User: The target is LptE from Nevskiaceae, a lipoprotein involved in lipopolysaccharide assembly, and the binder is a 63-residue minibinder.

Target sequence, possibly one domain of the protein: MRIALTGLWLALLSGCGFQFAGSRPLPAVLDSIYVDVEVPYRVSEPPLETALRARLSQRGAEVATRADQAETQLRLWDLVERRETLSLGPDGKALEYRLVISVRYEVRRAGKLLLPADTLSVSRDYSFQPNRILAKEAEEAQLREFLQGEMAELLLLRLEVGLRETPPEPANVVPLVPVPAPAG

Starting binder: QLADILARNFQRFRRDLRQHQRLRQRYRRQGGSPQIERFFDRQLRRQVRQFVQELPELLRLAR

Modelled complex:
Amino acid sequence: MRIALTGLWLALLSGCGFQFAGSRPLPAVLDSIYVDVEVPYRVSEPPLETALRARLSQRGAEVATRADQAETQLRLWDLVERRETLSLGPDGKALEYRLVISVRYEVRRAGKLLLPADTLSVSRDYSFQPNRILAKEAEEAQLREFLQGEMAELLLLRLEVGLRETPPEPANVVPLVPVPAPAG
Amino acid sequence: QLADILARNFQRFRRDLRQHQRLRQRYRRQGGSPQIERFFDRQLRRQVRQFVQELPELLRLAR
């Protein structure tokens, strides 16, 4: 009796729901894409750009290295961060902070605007450990990287929703990996 | 498909909640304090607010 109940539960949990784990193809307009994250005085690739390229590539996109290699252009700008003090300790030093990161983005294809400019913002609260000044800076750097990774994930969800019904490519241009017709 | 995208957003939120709970439990095992509990309550409310605010944005884009 208990074995039959357990078998039914395992079948329900295991069998039907997990074929969706990261296997859904991207909208066709994202098959070939150029990602440009504009930062002033660029020293290195921002974590947001790295995370976006990685997530797009993991989903089957060809991420172009040059703008002229893709008709679809994801442009991001005004990547800014600010730190807000949330509370002070008894000595008047900050105890709790909030790191807020925001970015503006738009999507164009062949010069035509597909997604108008919009803003995405992510934030996380953290507390300062008063006896570790160097650890504070390292913790902020790790949090900044984490938040830019979260921003990349949220942005991809917005792109997938907003571009899911993009018109087919022109008849004289065949994509390298055609989007299959919907099963329904 | 919209349903898959909404499910992935919910899974992202659930991971965020599990991380919150793991960190909060660690602080409680180290003794905790009312100040630390209020910090985690505020953080949780902001995480929930961010998730709730993102859902209408996804639905608006889905129109």
């Amino acid at each position: 009796m208990r074995i039959a109940l357990t078998g039914l539960w395992l079948a329900l949990l295991s069998g039907c729901g997990f074929q969706f784990a990261g296997s859904r193809p991207l909208p066709a307009v994202l098959d070939s894409i150029y990602v440009d994250v504009e930062v002033p005085y660029r020293v290195s690739e921002p974590p947001l750009e790295t995370a976006l390229r990685a997530r797009l590539s993991q989903r089957g996109a060809e991420v172009a290295t040059r703008a002229d290699q893709a008709e679809t252009q994801l442009r991001l700008w005004d990547l800014v961060e600010r730190r807000e003090t949330l509370s002070l300790g008894p000595d008047g030093k900050a105890l709790e902070y909030r790191l807020v990161i925001s970015v503006r983005y738009e999507v164009r294809r062949a010069g035509k605007l597909l997604l108008p400019a919009d803003t995405l913002s992510v934030s996380r609260d953290y507390s300062f450990q008063p006896n570790r000044i160097l650890a504070k800076e390292a913790e902020e750097a790790q949090l900044r990287e984490f938040l830019q990774g979260e921003m990349a994930e949220l942005l991809l969800l917005r792109l997938e929703v907003g571009l899911r019904e993009t018109p087919p490519e022109p008849a004289n241009v065949v994509p390298l990996v055609p989007v299959p017709a919907p099963a329904g | 498909q919209l349903a898959d995208i909404l499910a992935r957003n919910f899974q992202r939120f659930r991971r965020d909640l599990r991380q919150h709970q793991r960190l909060r439990q660690r602080y409680r095992r180290q003794g905790g304090s009312p100040q630390i509990e209020r910090f985690f309550d505020r953080q949780l409310r902001r995480q929930v607010r961010q998730f709730v605010q993102e859902l209408p944005e996804l639905l608006r884009l889905a129109r």

Where do they meet?

Advisor: The binder's two helices cover a target helix, where Leu154, Leu157 and Val161 lie among charged residues, and a strand running from Ser123 to Ser127. All structures and binding changes here are computational predictions, not observations. Each candidate is compared with the template, the best design so far.

User: What about tyrosine in place of binder Glu57, which rests against target Arg158 near Asp118?

Advisor: The modelled interaction gets weaker, and no reliable pose emerges. Losing a negative charge beside Arg158 may be the cost.

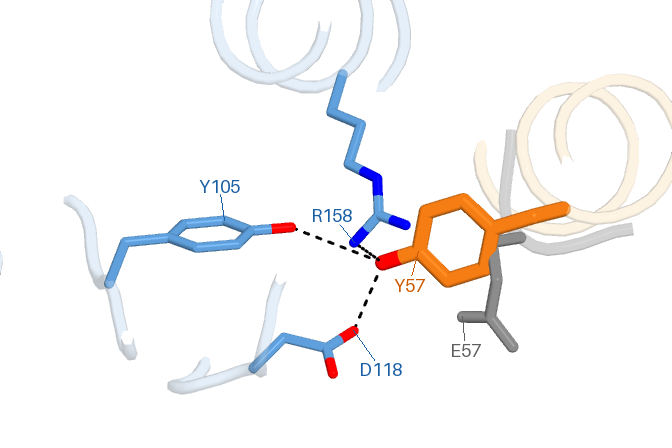
Tyrosine in place of Glu57 near Asp118 and Arg158, with the old side chain gray, the new one orange and target residues blue. Each close-up shows one of several predicted models, with close polar atoms joined by dashes; only those that persist from model to model count as bonds in the text.

User: And arginine in place of Gln19, which grazes target Arg124 and Phe146?

Advisor: This candidate is predicted to bind much more weakly. Its placement is uncertain, so contacts offer no explanation.

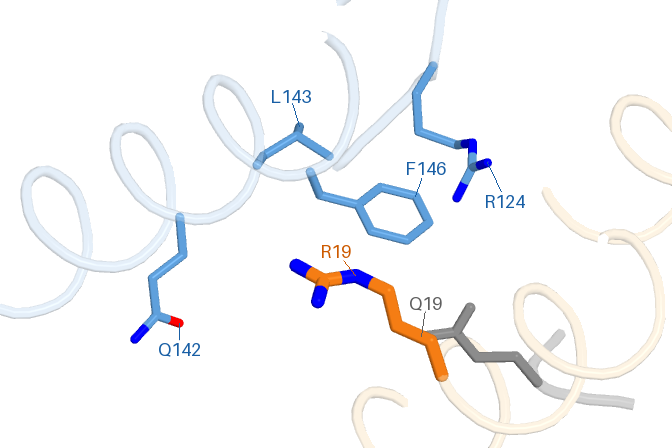
Arginine in place of Gln19, with target Arg124 and Phe146.

User: Back beside target Asp118 and Arg158, what does arginine in place of Glu57 do?

Advisor: It is expected to hurt. Arg57 forms a salt bridge with Asp118, but binder Arg60 loses its own, and the new charge sits against Arg158. Binder Gln19 gains a hydrogen bond to target Arg124, yet both replacements suggest that glutamate suits position 57 better.

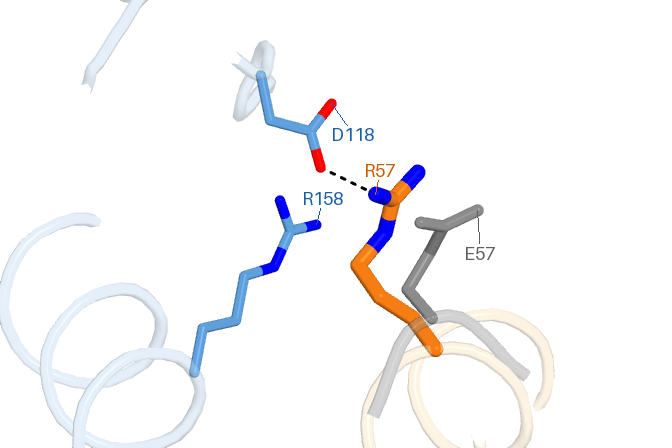
Arginine in place of Glu57, with target Asp118 and Arg158.

User: Binder Arg42 makes a salt bridge with target Glu96. What about aspartate in its place?

Advisor: The modelled interaction weakens. Asp42 finds no lasting partner, probably because it is short and shares Glu96's charge. New contacts from binder Gln19 to target Arg124 and binder Tyr27 to target Gln129 do not compensate.

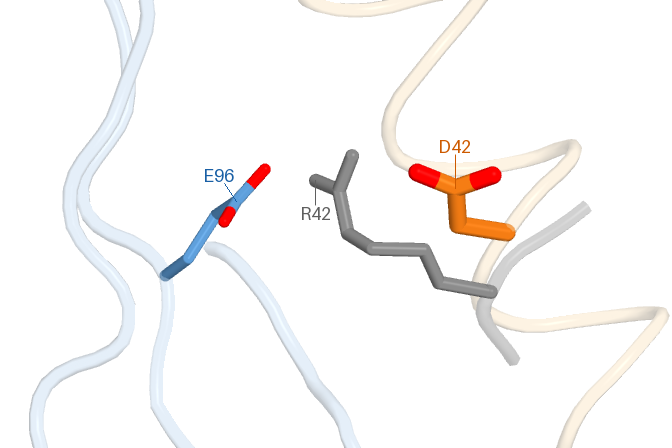
Aspartate in place of Arg42, with target Glu96.

User: What about lysine in place of Ala62, whose backbone hydrogen-bonds to target Arg164?

Advisor: Weaker binding is predicted. Lys62 only brushes target Val161 and Arg164, and the hydrogen bond is gone, perhaps because the two positive side chains repel.

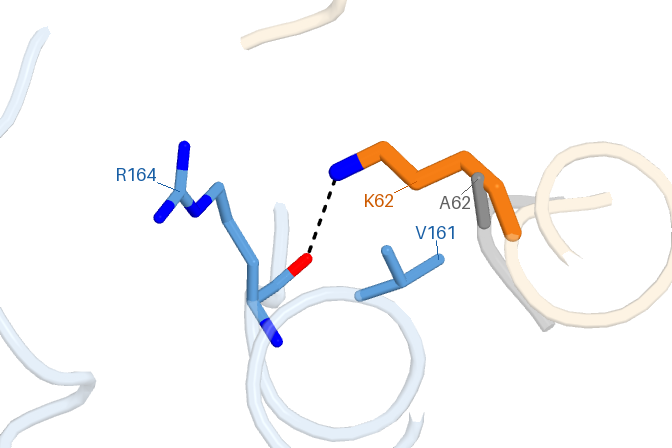
Lysine in place of Ala62, with target Val161 and Arg164.

User: Binder Phe39 lies against target Glu96, Asp125 and Tyr126. How does tryptophan fare in its place?

Advisor: It is expected to hurt badly, and the binder has no dependable pose. The larger ring may not fit against these strands.

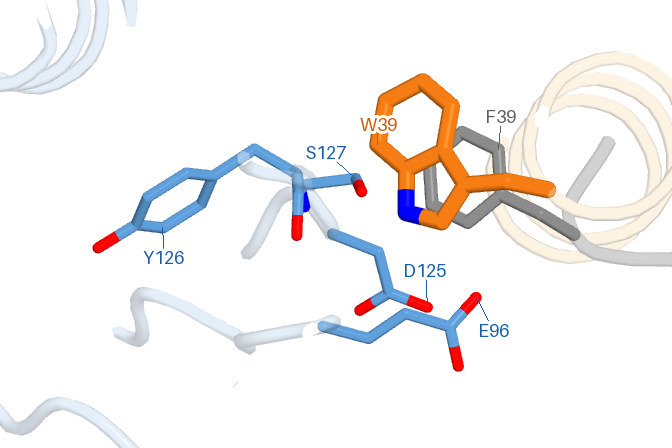
Tryptophan in place of Phe39, with target Glu96, Asp125 and Tyr126.

User: And methionine in place of Gln35, which has only a glancing contact with target Glu96?

Advisor: The modelled interaction gets much weaker, with no settled pose. So light a contact does not explain a loss this large.

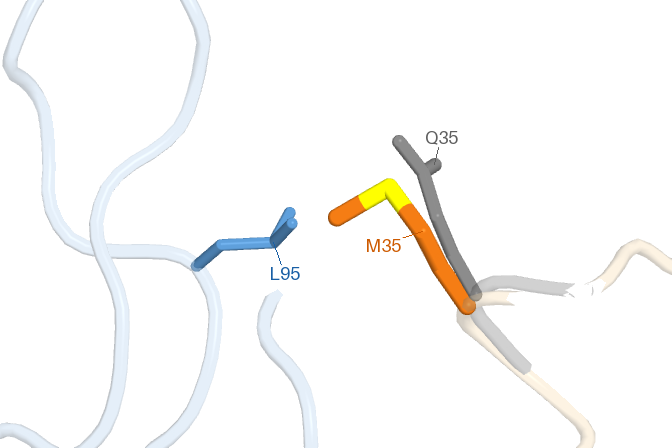
Methionine in place of Gln35, overlaid on the earlier pose, with target Leu95.

User: Binder Ile5 nestles against target Leu157, Glu160 and Val161. What about glutamate in its place?

Advisor: Far weaker binding is predicted, and the arrangement becomes uncertain. Glutamate would put a charge on a greasy patch, next to the negative Glu160, which is probably doubly costly.

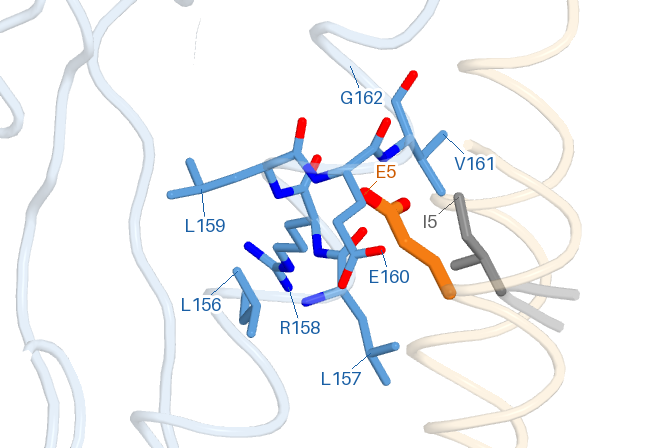
Glutamate in place of Ile5, overlaid on the earlier pose, with target Leu157, Glu160 and Val161.

User: What about isoleucine in place of Glu54, which touches target Leu154 and forms a salt bridge with Arg158?

Advisor: That is expected to hurt greatly, leaving no trustworthy pose. Isoleucine could suit the leucine, but it cannot balance Arg158's charge, which seems to matter more.

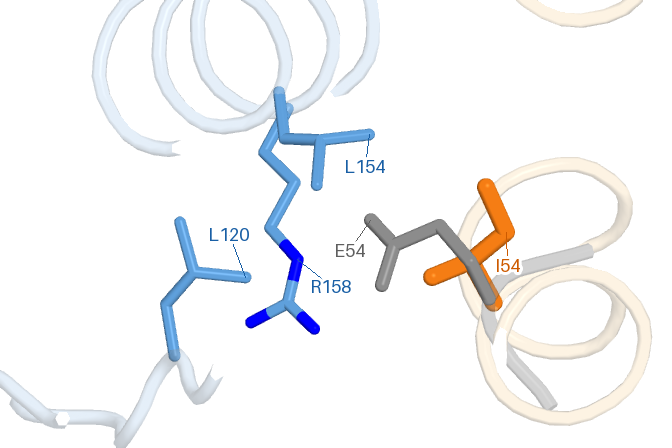
Isoleucine in place of Glu54, overlaid on the earlier pose, with target Leu154 and Arg158.

User: Binder Arg12 pairs with target Glu150 and leans on Glu153 and Leu154. What happens with phenylalanine in its place?

Advisor: The modelled interaction weakens sharply, and the binder cannot be placed reliably. Arginine offers both a carbon chain for the leucine and a positive tip for the glutamates, whereas a ring presumably serves only the leucine.

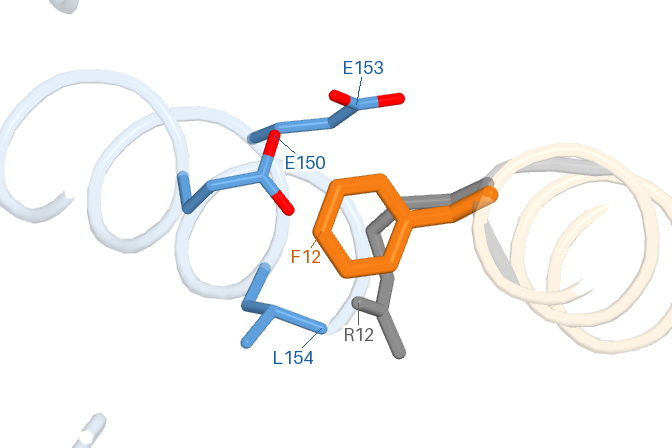
Phenylalanine in place of Arg12, overlaid on the earlier pose, with target Glu150, Glu153 and Leu154.

User: And phenylalanine in place of Leu61, which sits against target Arg158 and Val161?

Advisor: This candidate is predicted to bind far more weakly, with its pose in doubt. Both side chains are hydrophobic, so the ring's size or shape is the likely problem.

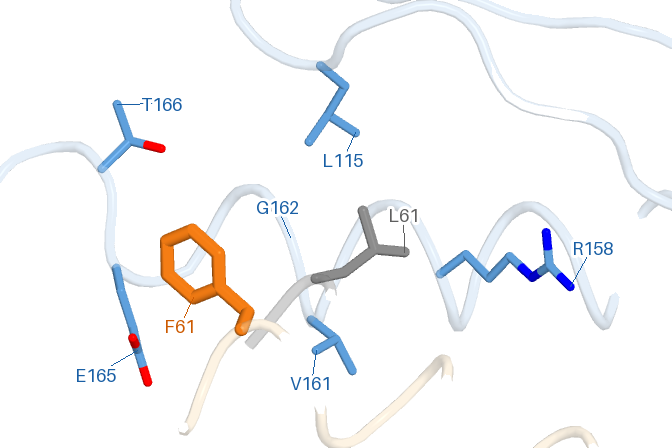
Phenylalanine in place of Leu61, with target Arg158, Val161 and Gly162.

User: What about alanine in place of Leu58, which covers target Leu157 and Arg158?

Advisor: It is expected to hurt considerably, and no clear pose remains. A methyl group probably leaves a gap where leucine fills the space between the proteins.

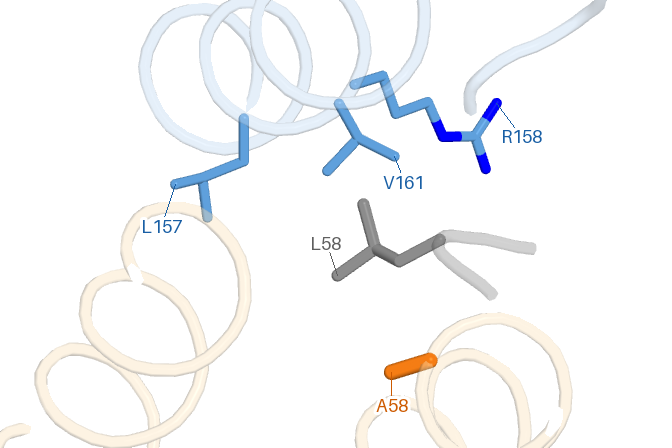
Alanine in place of Leu58, overlaid on the earlier pose, with target Leu157, Arg158 and Val161.

User: Binder Arg8 touches target Leu157 and pairs with Glu160, close to the positive Arg59. How about phenylalanine in its place?

Advisor: The modelled interaction becomes far weaker, without a credible pose. The salt bridge apparently outweighs any repulsion from Arg59.

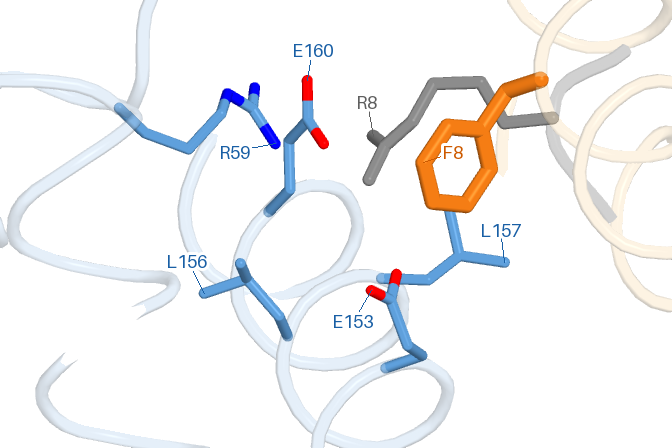
Phenylalanine in place of Arg8, with target Arg59, Leu157 and Glu160.

User: And lysine in place of Asn9, another neighbor of target Leu157?

Advisor: It is predicted to bind more weakly. The binder adopts a different pose, with Lys9 forming a salt bridge to target Glu96. A long, charged side chain may be unwelcome beside Leu157.

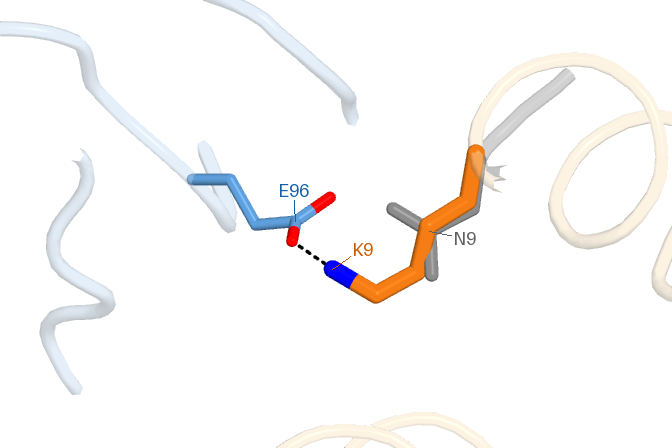
Lysine in place of Asn9, with the old binder overlaid on the new pose and target Glu96 shown.

User: What about arginine in place of Tyr27, which skims target Ser127 and Gln129?

Advisor: The modelled interaction gets stronger, and this candidate becomes the template. Arg27 skims the same residues, so the contacts do not explain the gain. A flexible, charged side chain may simply suit this polar edge.

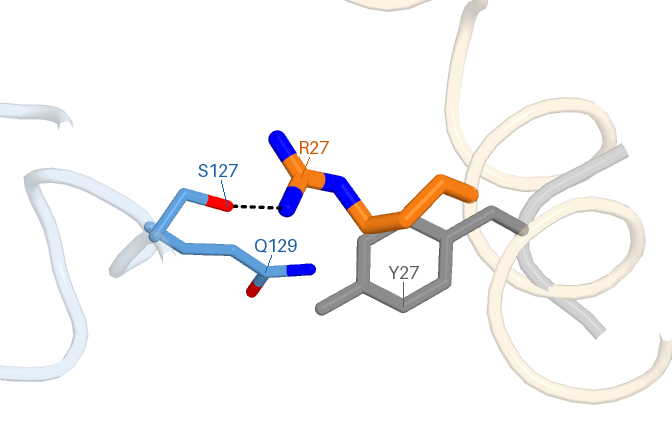
Arginine in place of Tyr27, with target Ser127 and Gln129.

User: With Arg27 kept, what about isoleucine in place of Gln47, which rests on target Arg124?

Advisor: Predicted binding is about the same, so the template keeps glutamine. Ile47 hardly reaches Arg124. Binder Arg15 gains a salt bridge to target Glu150, while binder Asp4 and Arg46 lose theirs to target Arg24 and Asp125. These shifts may roughly offset each other.

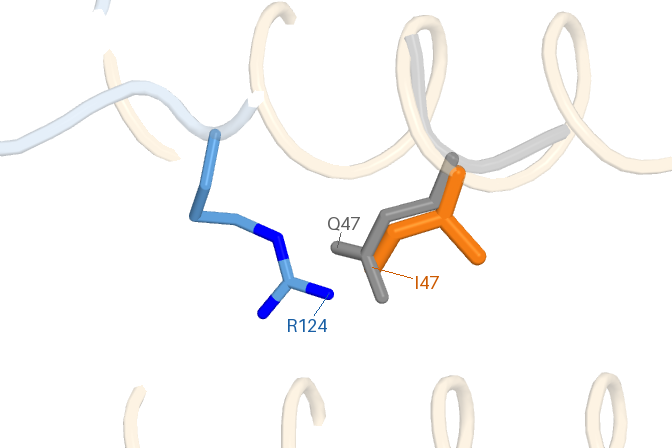
Isoleucine in place of Gln47, with the old binder overlaid on the new pose and target Arg124 shown.

User: In this template, Gln19 has no consistent target contact. What does arginine in its place do here?

Advisor: It is expected to help, and the template now carries both Arg19 and Arg27. Arg19 lies against target Phe146, despite the like charge of nearby Arg124. Binder Arg27 settles onto target Gln129, while binder Glu57 leaves target Arg158.

Contact with the aromatic ring may contribute. However, the same edit is predicted to hurt badly alongside Tyr27, so its value seems to depend on position 27, for reasons the contacts leave unclear.

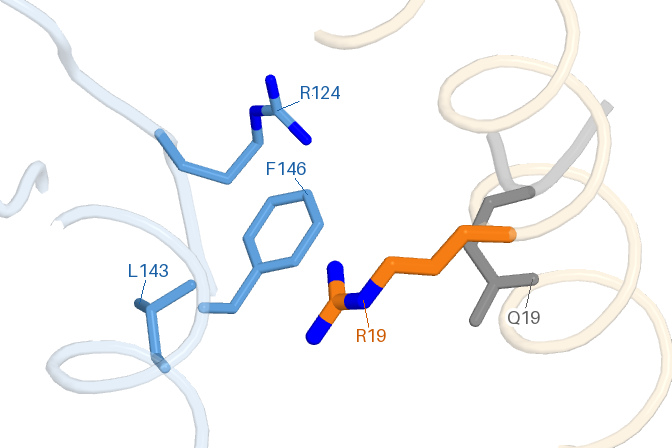
Arginine in place of Gln19, with target Arg124, Leu143 and Phe146.

User: Binder Arg46 lies along target Arg98, hydrogen-bonds to Ser123 and forms a salt bridge with Asp125. What about tyrosine in its place?

Advisor: Much weaker binding is predicted. Tyr46 keeps the Arg98 and Ser123 contacts but loses the salt bridge, and binder Arg27 slips off target Gln129. The missing charge is a plausible cause, though the position 47 candidate loses that bridge without a predicted penalty.

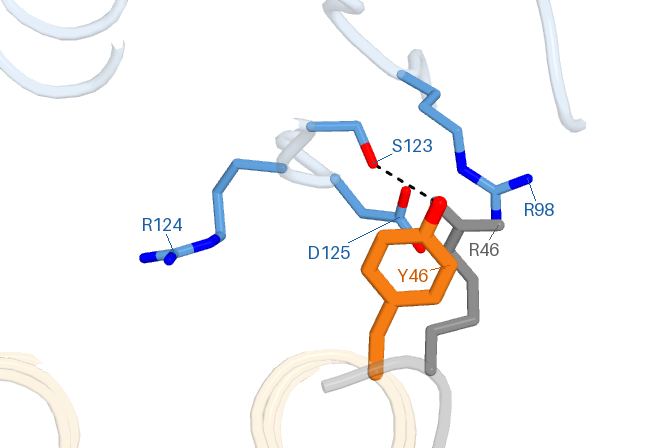
Tyrosine in place of Arg46, with target Arg98, Ser123 and Asp125.

User: Which design comes out best?

Advisor: The one with arginine in place of both Gln19 and Tyr27. It is predicted to bind much more tightly than the starting binder, and its interface is modelled with confidence.

Final binder: QLADILARNFQRFRRDLRRHQRLRQRRRRQGGSPQIERFFDRQLRRQVRQFVQELPELLRLAR

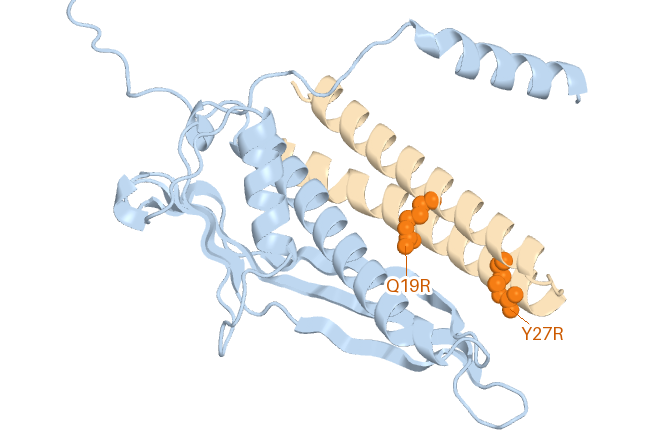
The final complex, with the target pale blue, the binder pale orange and side chains that differ from the start as orange spheres.

User: What does this target want from a binder?

Advisor: The predictions favor medium-sized aliphatic side chains at binder positions 5, 58 and 61, covering the target's Leu157 and Val161 patch, and phenylalanine at 39 against the strands. Around these, they favor complementary charges: binder Arg8, Arg12, Arg42 and Arg46 facing target Glu160, Glu150, Glu96 and Asp125, and binder Glu54 facing target Arg158. At the edge, they favor arginine at 27 and, with that present, at 19.

They also favor keeping binder Gln35, Glu57 and Ala62, while position 47 accepts glutamine or isoleucine. They argue against new charges at 5 or 9, bigger rings at 39 or 61, shrinking Leu58, and trading salt bridges for hydrophobic bulk.